# Side-chain swaps in a minibinder against a methyltransferase domain protein

The target was a methyltransferase type 12 domain-containing protein from Gemmatimonadaceae.

Target sequence: MESQTQSQAQSRMQPHEAAALVMGVARRGDAAIPGMPRWADLGAGHGTFTEALAMLLGQGARVHAIDRDVAAYAALLALAGRRPSGAVIVPQLADFADARAWDTLGLRDLDGVLLANALHFVPASQQAVVLARIATSLRPGGALVLVEYEGRAPSPWVPHPVSQARLQAIVPDGWGRPRTVGACGSMFGGSIYAAEIRRPSDVAPEAPQEVEQEESS

Starting binder sequence: MDLDFSDFTDEELANMVRVLRLIIEKAGGEARERAKAFARAIRRLFPDFDGDPDDAEALEEFLRERA

This is the structural model for those sequences.
């Protein structure tokens, strides 16, 4: 059925509200460094959070807006043509949960990845594997940001809920605890939370780079 | 509508045109007409493109050769 195409009708969040929900991420980290921050918005839909990222990151940013739905892609292309906040929005038609599609995207060394209302469409048994794969596209210190429902039972619009407790259980190995960076009420009951998980930064090594060339096992 | 695709790489534009080709081929009505309008907006960036104006496949190939 068309359960996925109706998720936007359930949430009427505006881009400025989406930006407020996740702005704690942009205030910390490398988004303020001179250069061209690179982010991906996975399951971008019609672009509410894509536009929010553009507002937070500003001119010089590149945001890969990825969705498998053709109607969403068309909306993202229209958004890209408008150059919101001077950012470059790169729409891409792909299923981020498919390993081959992900590899074809070739995204690496990203400053951040946003999964807003997206991970709950991945079957629960695959959520940890999908997060681990996405995590390898981030640079050390990069941010994985999720926007999900708390207190929401499974439904066609949220088939595989990702509570804060669930998120803690599927965090990639070696990463710290998720940090809640925002929350707001949901018009459908419960609440919406935004959480950040950072890829561990490189340890500043004491030894020279060429000292111990370890063969991978 | 005033669409600005000027800051995209040739490879990014080629990938967009590829998706637009698929929409034009498989969709009807408003979705198809919107996709054609986007492709025309991209084509306008390249006055030296001398292929058939309606041939999105030729436009994609032109862009990939530039990349």
């Amino acid at each position: 059925m068309e359960s996925q195409t109706q998720s936007q009708a359930q949430s009427r969040m505006q881009p400025h509200e989406a930006a407020a929900l996740v702005m704690g991420v942009a205030r910390r980290g490398d988004a303020a460094i001179p250069g061209m921050p690179r982010w991906a918005d996975l399951g971008a839909g019609h672009g509410t959070f894509t536009e929010a990222l553009a507002m937070l990151l500003g001119q010089g940013a590149r945001v890969h807006a990825i969705d498998r739905d053709v109607a969403a892609y068309a909306a993202l292309l229209a958004l890209a043509g408008r150059r919101p906040s001077g950012a470059v929005i790169v729409p891409q038609l792909a299923d981020f949960a498919d390993a081959r599609a992900w590899d074809t995207l070739g995204l690496r060394d990203l400053d951040g990845v946003l999964l807003a209302n997206a991970l709950h469409f991945v079957p629960a048994s695959q959520q940890a594997v999908v997060l681990a794969r996405i995590a390898t596209s981030l640079r050390p210190g990069g941010a994985l940001v999720l926007v999900e429902y708390e207190g929401r039972a499974p439904s066609p619009w949220v088939p595989h809920p990702v509570s804060q407790a669930r998120l803690q259980a599927i965090v990639p190995d070696g990463w710290g605890r998720p940090r809640t960076v925002g929350a707001c009420g949901s018009m459908f009951g419960g609440s919406i939370y935004a959480a950040e998980i950072r890829r561990p930064s490189d340890v500043a090594p004491e030894a020279p780079q060429e000292v111990e060339q370890e063969e991978s096992s | 509508m005033d669409l600005d695709f000027s800051d995209f790489t040739d490879e990014e534009l080629a990938n967009m045109v590829r998706v637009l080709r698929l929409i034009i081929e498989k969709a009807g009505g408003e979705a198809r007409e919107r996709a054609k309008a986007f492709a025309r907006a991209i084509r306008r960036l390249f006055p030296d493109f001398d292929g058939d104006p309606d041939d999105a496949e030729a436009l994609e190939e032109f862009l990939r050769e530039r990349a």

None of these binders was made or assayed, and every structure and binding effect described here was computed.

## Candidate 1: F38→L

The binder's F38, in helix 2, rested against L77 and A78 on a target helix. With leucine in its place, predicted binding was reduced.

L38 kept L77 but no longer reached A78. Elsewhere, the binder's D4 stopped packing against target R83, and its F5 lost target A80. The smaller side chain probably covered this patch less fully in this setting. The starting design remained the baseline.

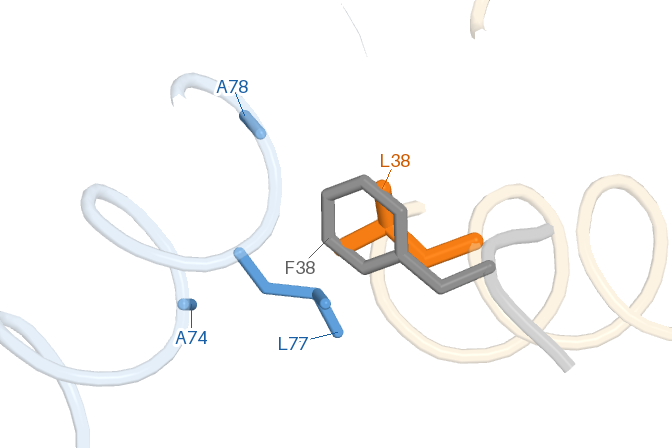
The F38→L swap beside target A74, L77 and A78, with the old side chain in gray, the new one in orange and target residues in blue. The close-ups each come from a single predicted structure, whose polar contacts are dashed; a bond that most other predictions lack is treated as absent in the text.

## Candidate 2: L3→Q + D4→E

In the binder's N-terminal loop, L3 lay against target G81. D4 formed a backbone-to-backbone hydrogen bond with G81, and both packed against and formed a salt bridge with target R83. The pair of swaps gave a large predicted loss and was dropped.

No reliable bound structure emerged. Glutamine made a nonpolar contact polar, and glutamate moved the charge one carbon farther out. Either could have unsettled the loop.

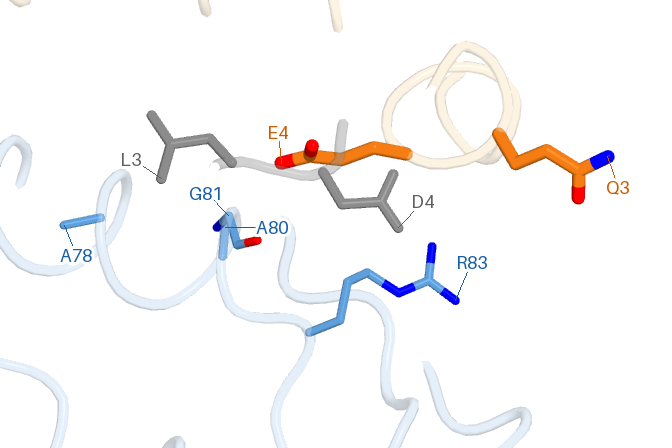
L3→Q and D4→E with target A78, A80, G81 and R83.

## Candidate 3: F8→M + F38→K

The binder's loop residue F8 lay across V88, I89 and V90 on a target strand, while F38 covered target L77 and A78. Predicted affinity fell sharply, and the baseline stood.

The complex could not be modelled with confidence. Both aromatic rings had gone, and lysine brought a charge to a nonpolar patch, but the cost could not be divided between the swaps.

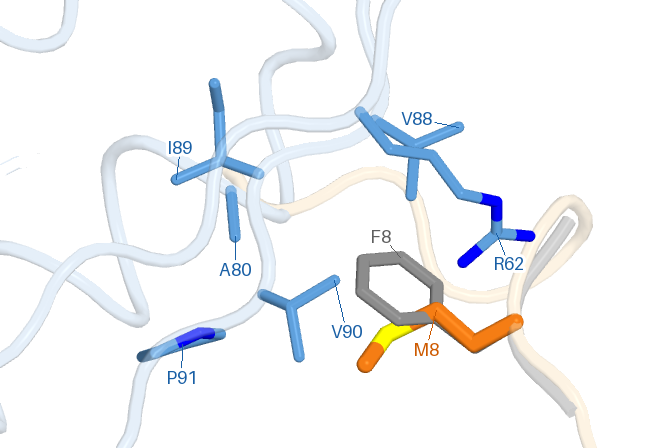
F8→M, with the variant laid onto the earlier design's pose, near target R62, A80, V88, I89, V90 and P91.

## Candidate 4: F38→I

Isoleucine replaced the binder's F38, the ring that contacted target L77 and A78. This swap was predicted to be deleterious and was not kept.

Like leucine before it, I38 touched only L77. Hydrophobic character alone seemed insufficient when the side chain fell short of A78.

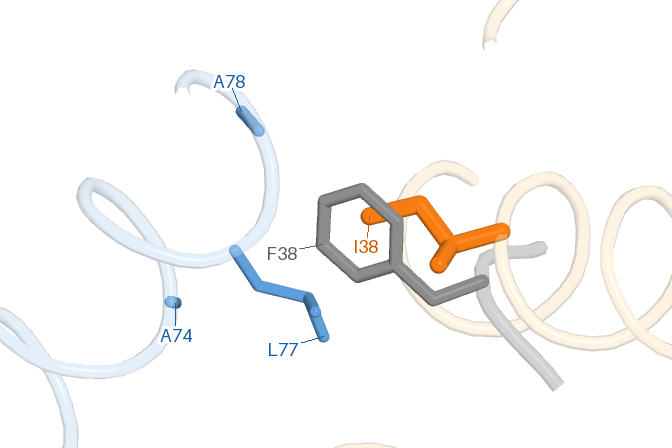
F38→I facing target A74, L77 and A78.

## Candidate 5: V19→Q

From helix 1, the binder's V19 packed against target Y73 and L93. Glutamine here decreased predicted affinity, so valine stayed.

Q19 retained both partners. The binder's I23 picked up target Y73 and its F38 picked up A74, while its F5 lost L77. The added contacts did not compensate, possibly because a polar amide is costly to bury against hydrophobic side chains.

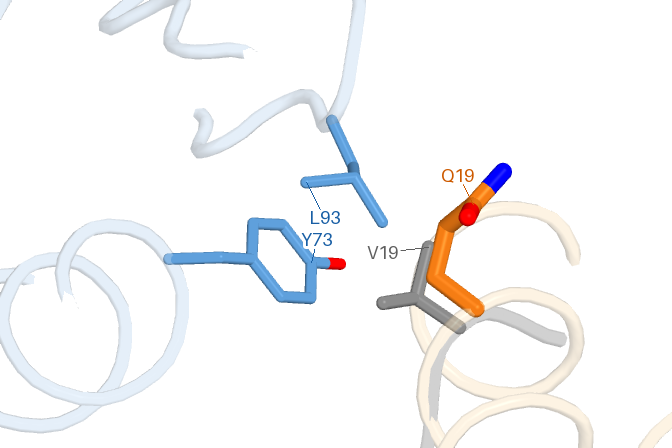
V19→Q with target Y73 and L93.

## Candidate 6: V19→M

Methionine was next to take the place of the binder's V19 against target Y73 and L93. Predicted binding was greatly reduced, leaving the baseline as it was.

The model gave no trustworthy placement of the binder. Since methionine is nonpolar, polarity could not be the whole story at this position. The site may have favored a short, branched side chain over a long, flexible one.

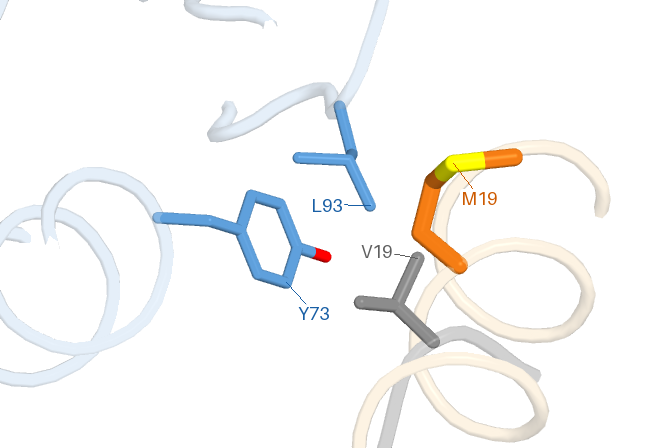
V19→M with target Y73 and L93.

## Candidate 7: A31→L

A31, in the binder's helix 2, had no consistent contact with the target. Leucine produced a predicted gain, and this candidate became the baseline.

L31 only grazed target V70 and A74. It may have extended the hydrophobic edge of the interface or steadied its own helix, since such light contact hardly explained the result.

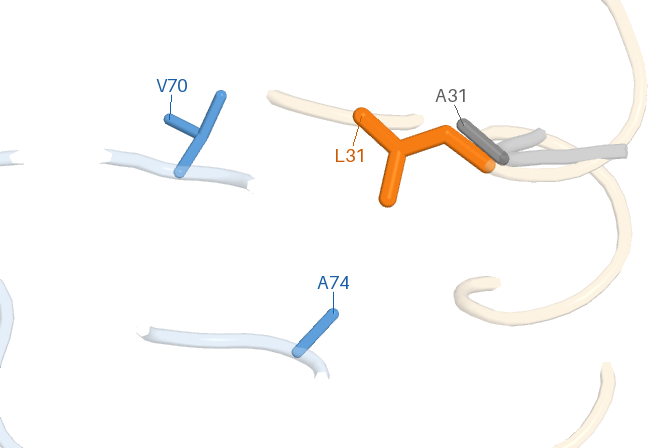
A31→L near target V70 and A74.

## Candidate 8: M16→F + V19→I

In the new baseline, the binder's M16 in helix 1 touched target L77 and V90, and V19 still met Y73 and L93. With both swapped, predicted binding was essentially unchanged, and neither swap was carried forward.

F16 kept methionine's partners and added target P91, while I19 kept those of valine. The binder's F5 lost target A80. Isoleucine shares valine's branching near the backbone, which may explain why it was tolerated, although opposing effects of the two swaps could have cancelled.

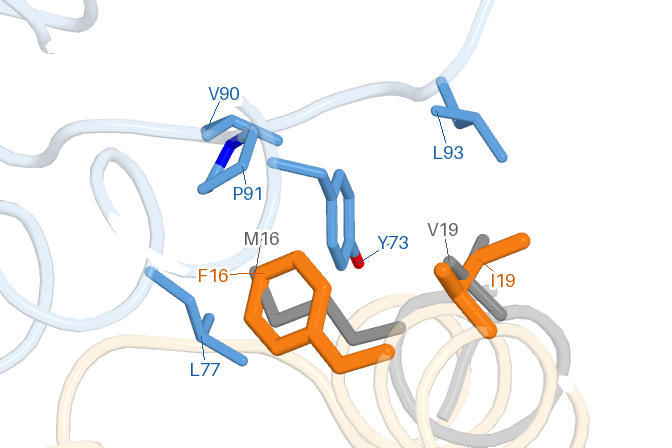
M16→F and V19→I among target Y73, L77, V90, P91 and L93.

## Candidate 9: V19→Y

Tyrosine was substituted for the binder's V19 at its contact with target Y73 and L93. The result was a steep fall in predicted affinity, and the swap was discarded.

Y19 touched both residues and also reached target Q92. Its bulky ring probably fitted poorly in a space suited to valine. Every longer or more polar residue tried alone here had fared worse, even when it kept the same neighbors.

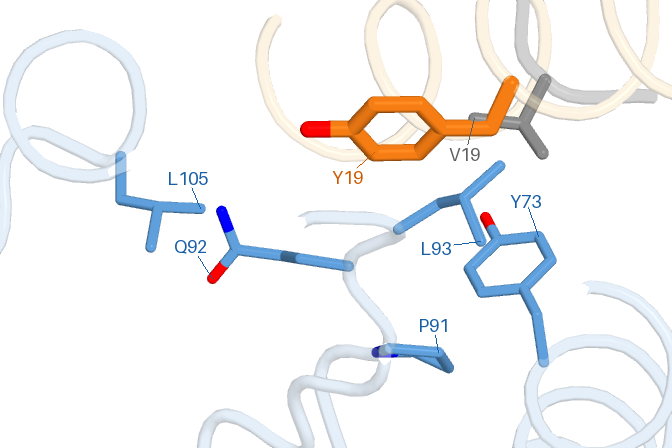
V19→Y with target Y73, P91, Q92, L93 and L105.

## Candidate 10: F5→Y + R34→E

The binder's loop residue F5 packed against target L77, A80 and G81. R34, in helix 2, brushed target A74, A75 and A78. Predicted binding was improved, and both swaps joined L31 in the baseline.

Y5 preserved the ring's packing and added a hydrogen bond to the backbone of target L77. E34 made only a glancing contact with A74. The new bond offered a plausible explanation, but reversing the charge at position 34 could also have helped, given the target's nearby arginines. Neither swap was tried alone.

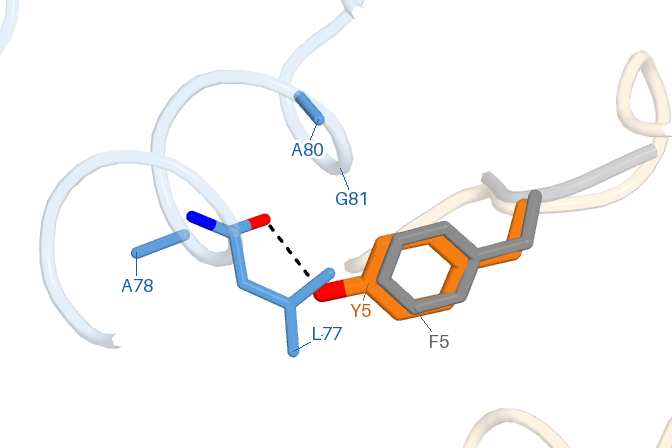
F5→Y beside target L77, A78, A80 and G81.

## Candidate 11: F38→L

In the baseline carrying Y5, L31 and E34, the binder's F38 contacted target A74, L77 and A78. On changing it to leucine, predicted affinity rose, and L38 was carried forward.

This time leucine held all of the ring's partners, including A78. The binder's M16 gained target P91 and its L31 settled against A71, while its E12 stopped packing on V90. The same swap had been unfavorable in the starting design. The intervening changes may have seated helix 2 differently, allowing a smaller side chain to cover the patch.

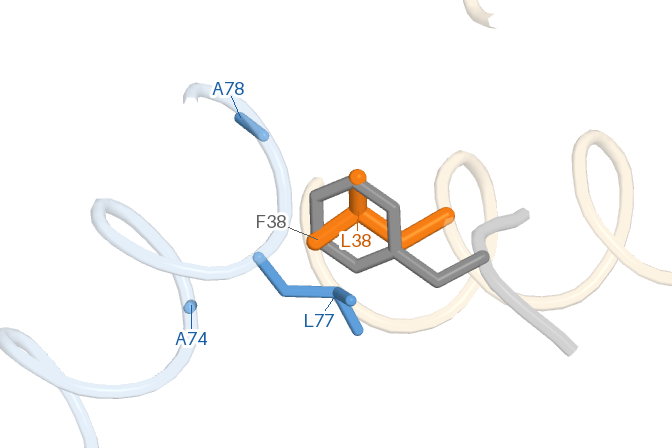
F38→L in the updated binder, with target A74, L77 and A78.

## Candidate 12: F8→M

This swap exchanged only the binder's F8, which spanned target V88, I89 and V90. Methionine brought a predicted loss, so phenylalanine was retained.

M8 touched V90 alone. The binder's D7 gained packing against target V88 and a backbone hydrogen bond to R62, and its E12 regained V90, but these did not make up the difference. A broad, flat ring apparently covered the strand better than a flexible chain.

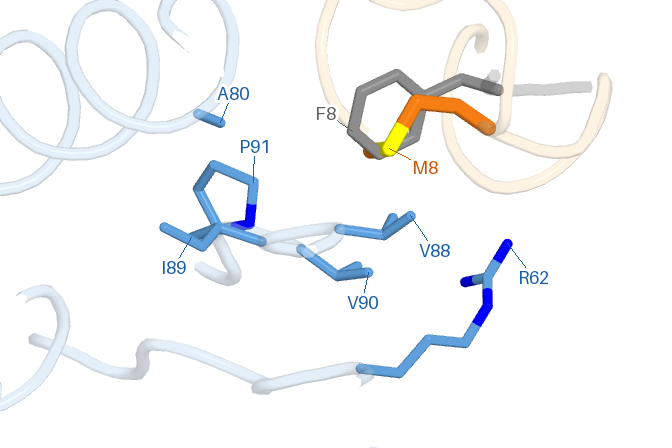
F8→M with target R62, A80, V88, I89, V90 and P91.

## Candidate 13: D7→G

The binder's loop residue D7 formed a salt bridge with target R83. Removing its side chain was predicted to be neutral, and the baseline kept aspartate.

G7 had only faint contact with R83. The salt bridge evidently contributed little overall, perhaps because water competes well for charged groups at an interface's rim.

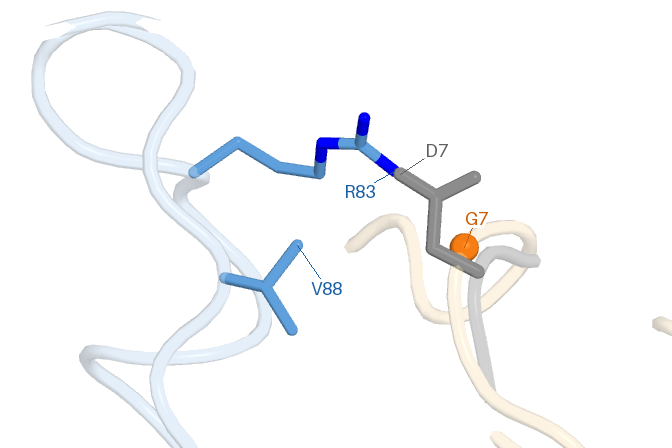
D7→G near target R83 and V88.

## Candidate 14: E12→N + L31→K

E12, in the binder's helix 1, made a salt bridge with target R62, and L31 packed against target A71. Together the swaps were predicted to be strongly deleterious, and they were set aside.

No dependable binding arrangement was found. Asparagine removed the charge that paired with R62, while lysine put a charge at a nonpolar contact. Either or both could have been responsible.

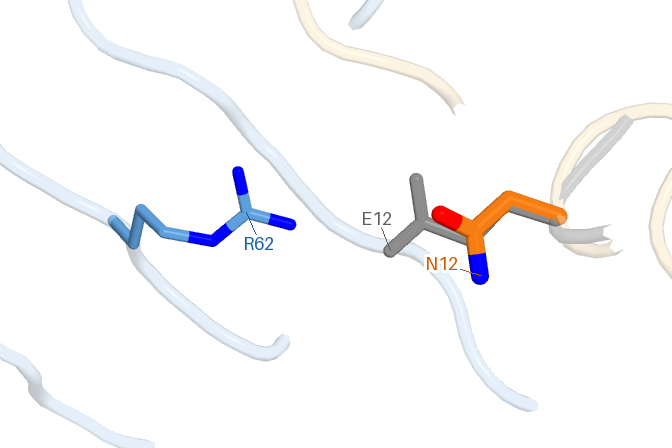
E12→N, with the variant laid onto the earlier design's pose, beside target R62.

## Candidate 15: F8→I + L38→W

The binder's F8 covered target V88, I89 and V90, and its L38 covered A74, L77 and A78. Predicted affinity decreased substantially, and the baseline was kept.

I8 merely skimmed target R62, V88 and I89, and W38 lost A74. The binder's Y5 and M16 both stopped packing against L77, and its L31 left A71. Meanwhile, its D7 gained a backbone hydrogen bond to R62 and its E12 touched V90. Isoleucine may have been too small for the strand, or tryptophan may have wedged the helices apart.

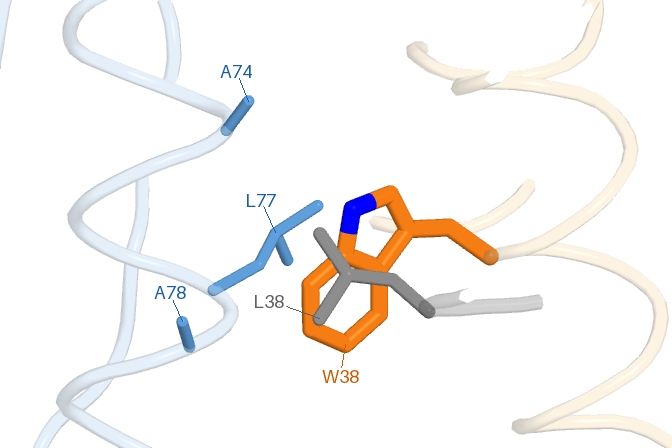
L38→W against target A74, L77 and A78.

## The final design

Candidate 11 was the best overall. It carried F5→Y + A31→L + R34→E + F38→L, and showed a large predicted gain over the start with a confidently modelled interface.

Final binder sequence: MDLDYSDFTDEELANMVRVLRLIIEKAGGELREEAKALARAIRRLFPDFDGDPDDAEALEEFLRERA

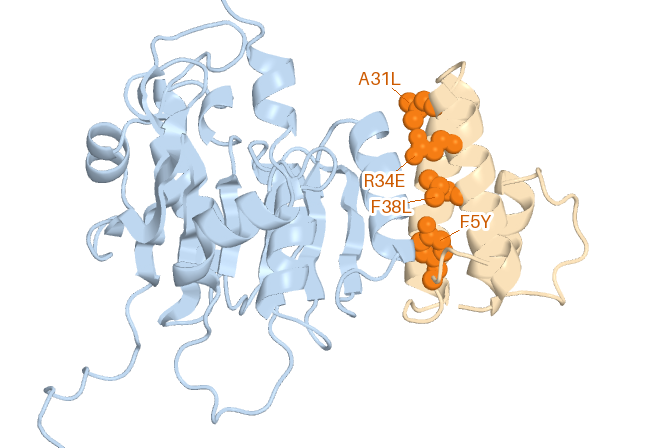
The whole final complex, with the target in pale blue, the binder in pale orange and the side chains that differ from the start as orange spheres.

## What the predictions favored for this target

The predictions favored hydrophobic coverage of a target helix and its neighboring strands. Target L77 was central, contacted by the binder's Y5, M16, L20 and L38. The favored design had an aromatic ring at position 8 over target V88 to V90, a compact, branched residue at 19 against Y73 and L93, and leucine at 31 beside A71, with I23 against V70. Position 38 did best with a nonpolar side chain that reached both L77 and A78, and whether leucine managed this depended on the rest of the binder.

Among polar features, Y5 and its hydrogen bond to the target backbone were favored in combination with E34. The binder's L3 and D4 at target G81, and the E12 salt bridge to R62, seemed worth preserving, though they were changed only in paired swaps. The D7 salt bridge appeared dispensable.

The predictions argued against long, bulky or polar residues at 19 and against giving up the ring at 8. Less certainly, because other swaps accompanied them, they disfavored lysine at 31 or 38 and tryptophan at 38.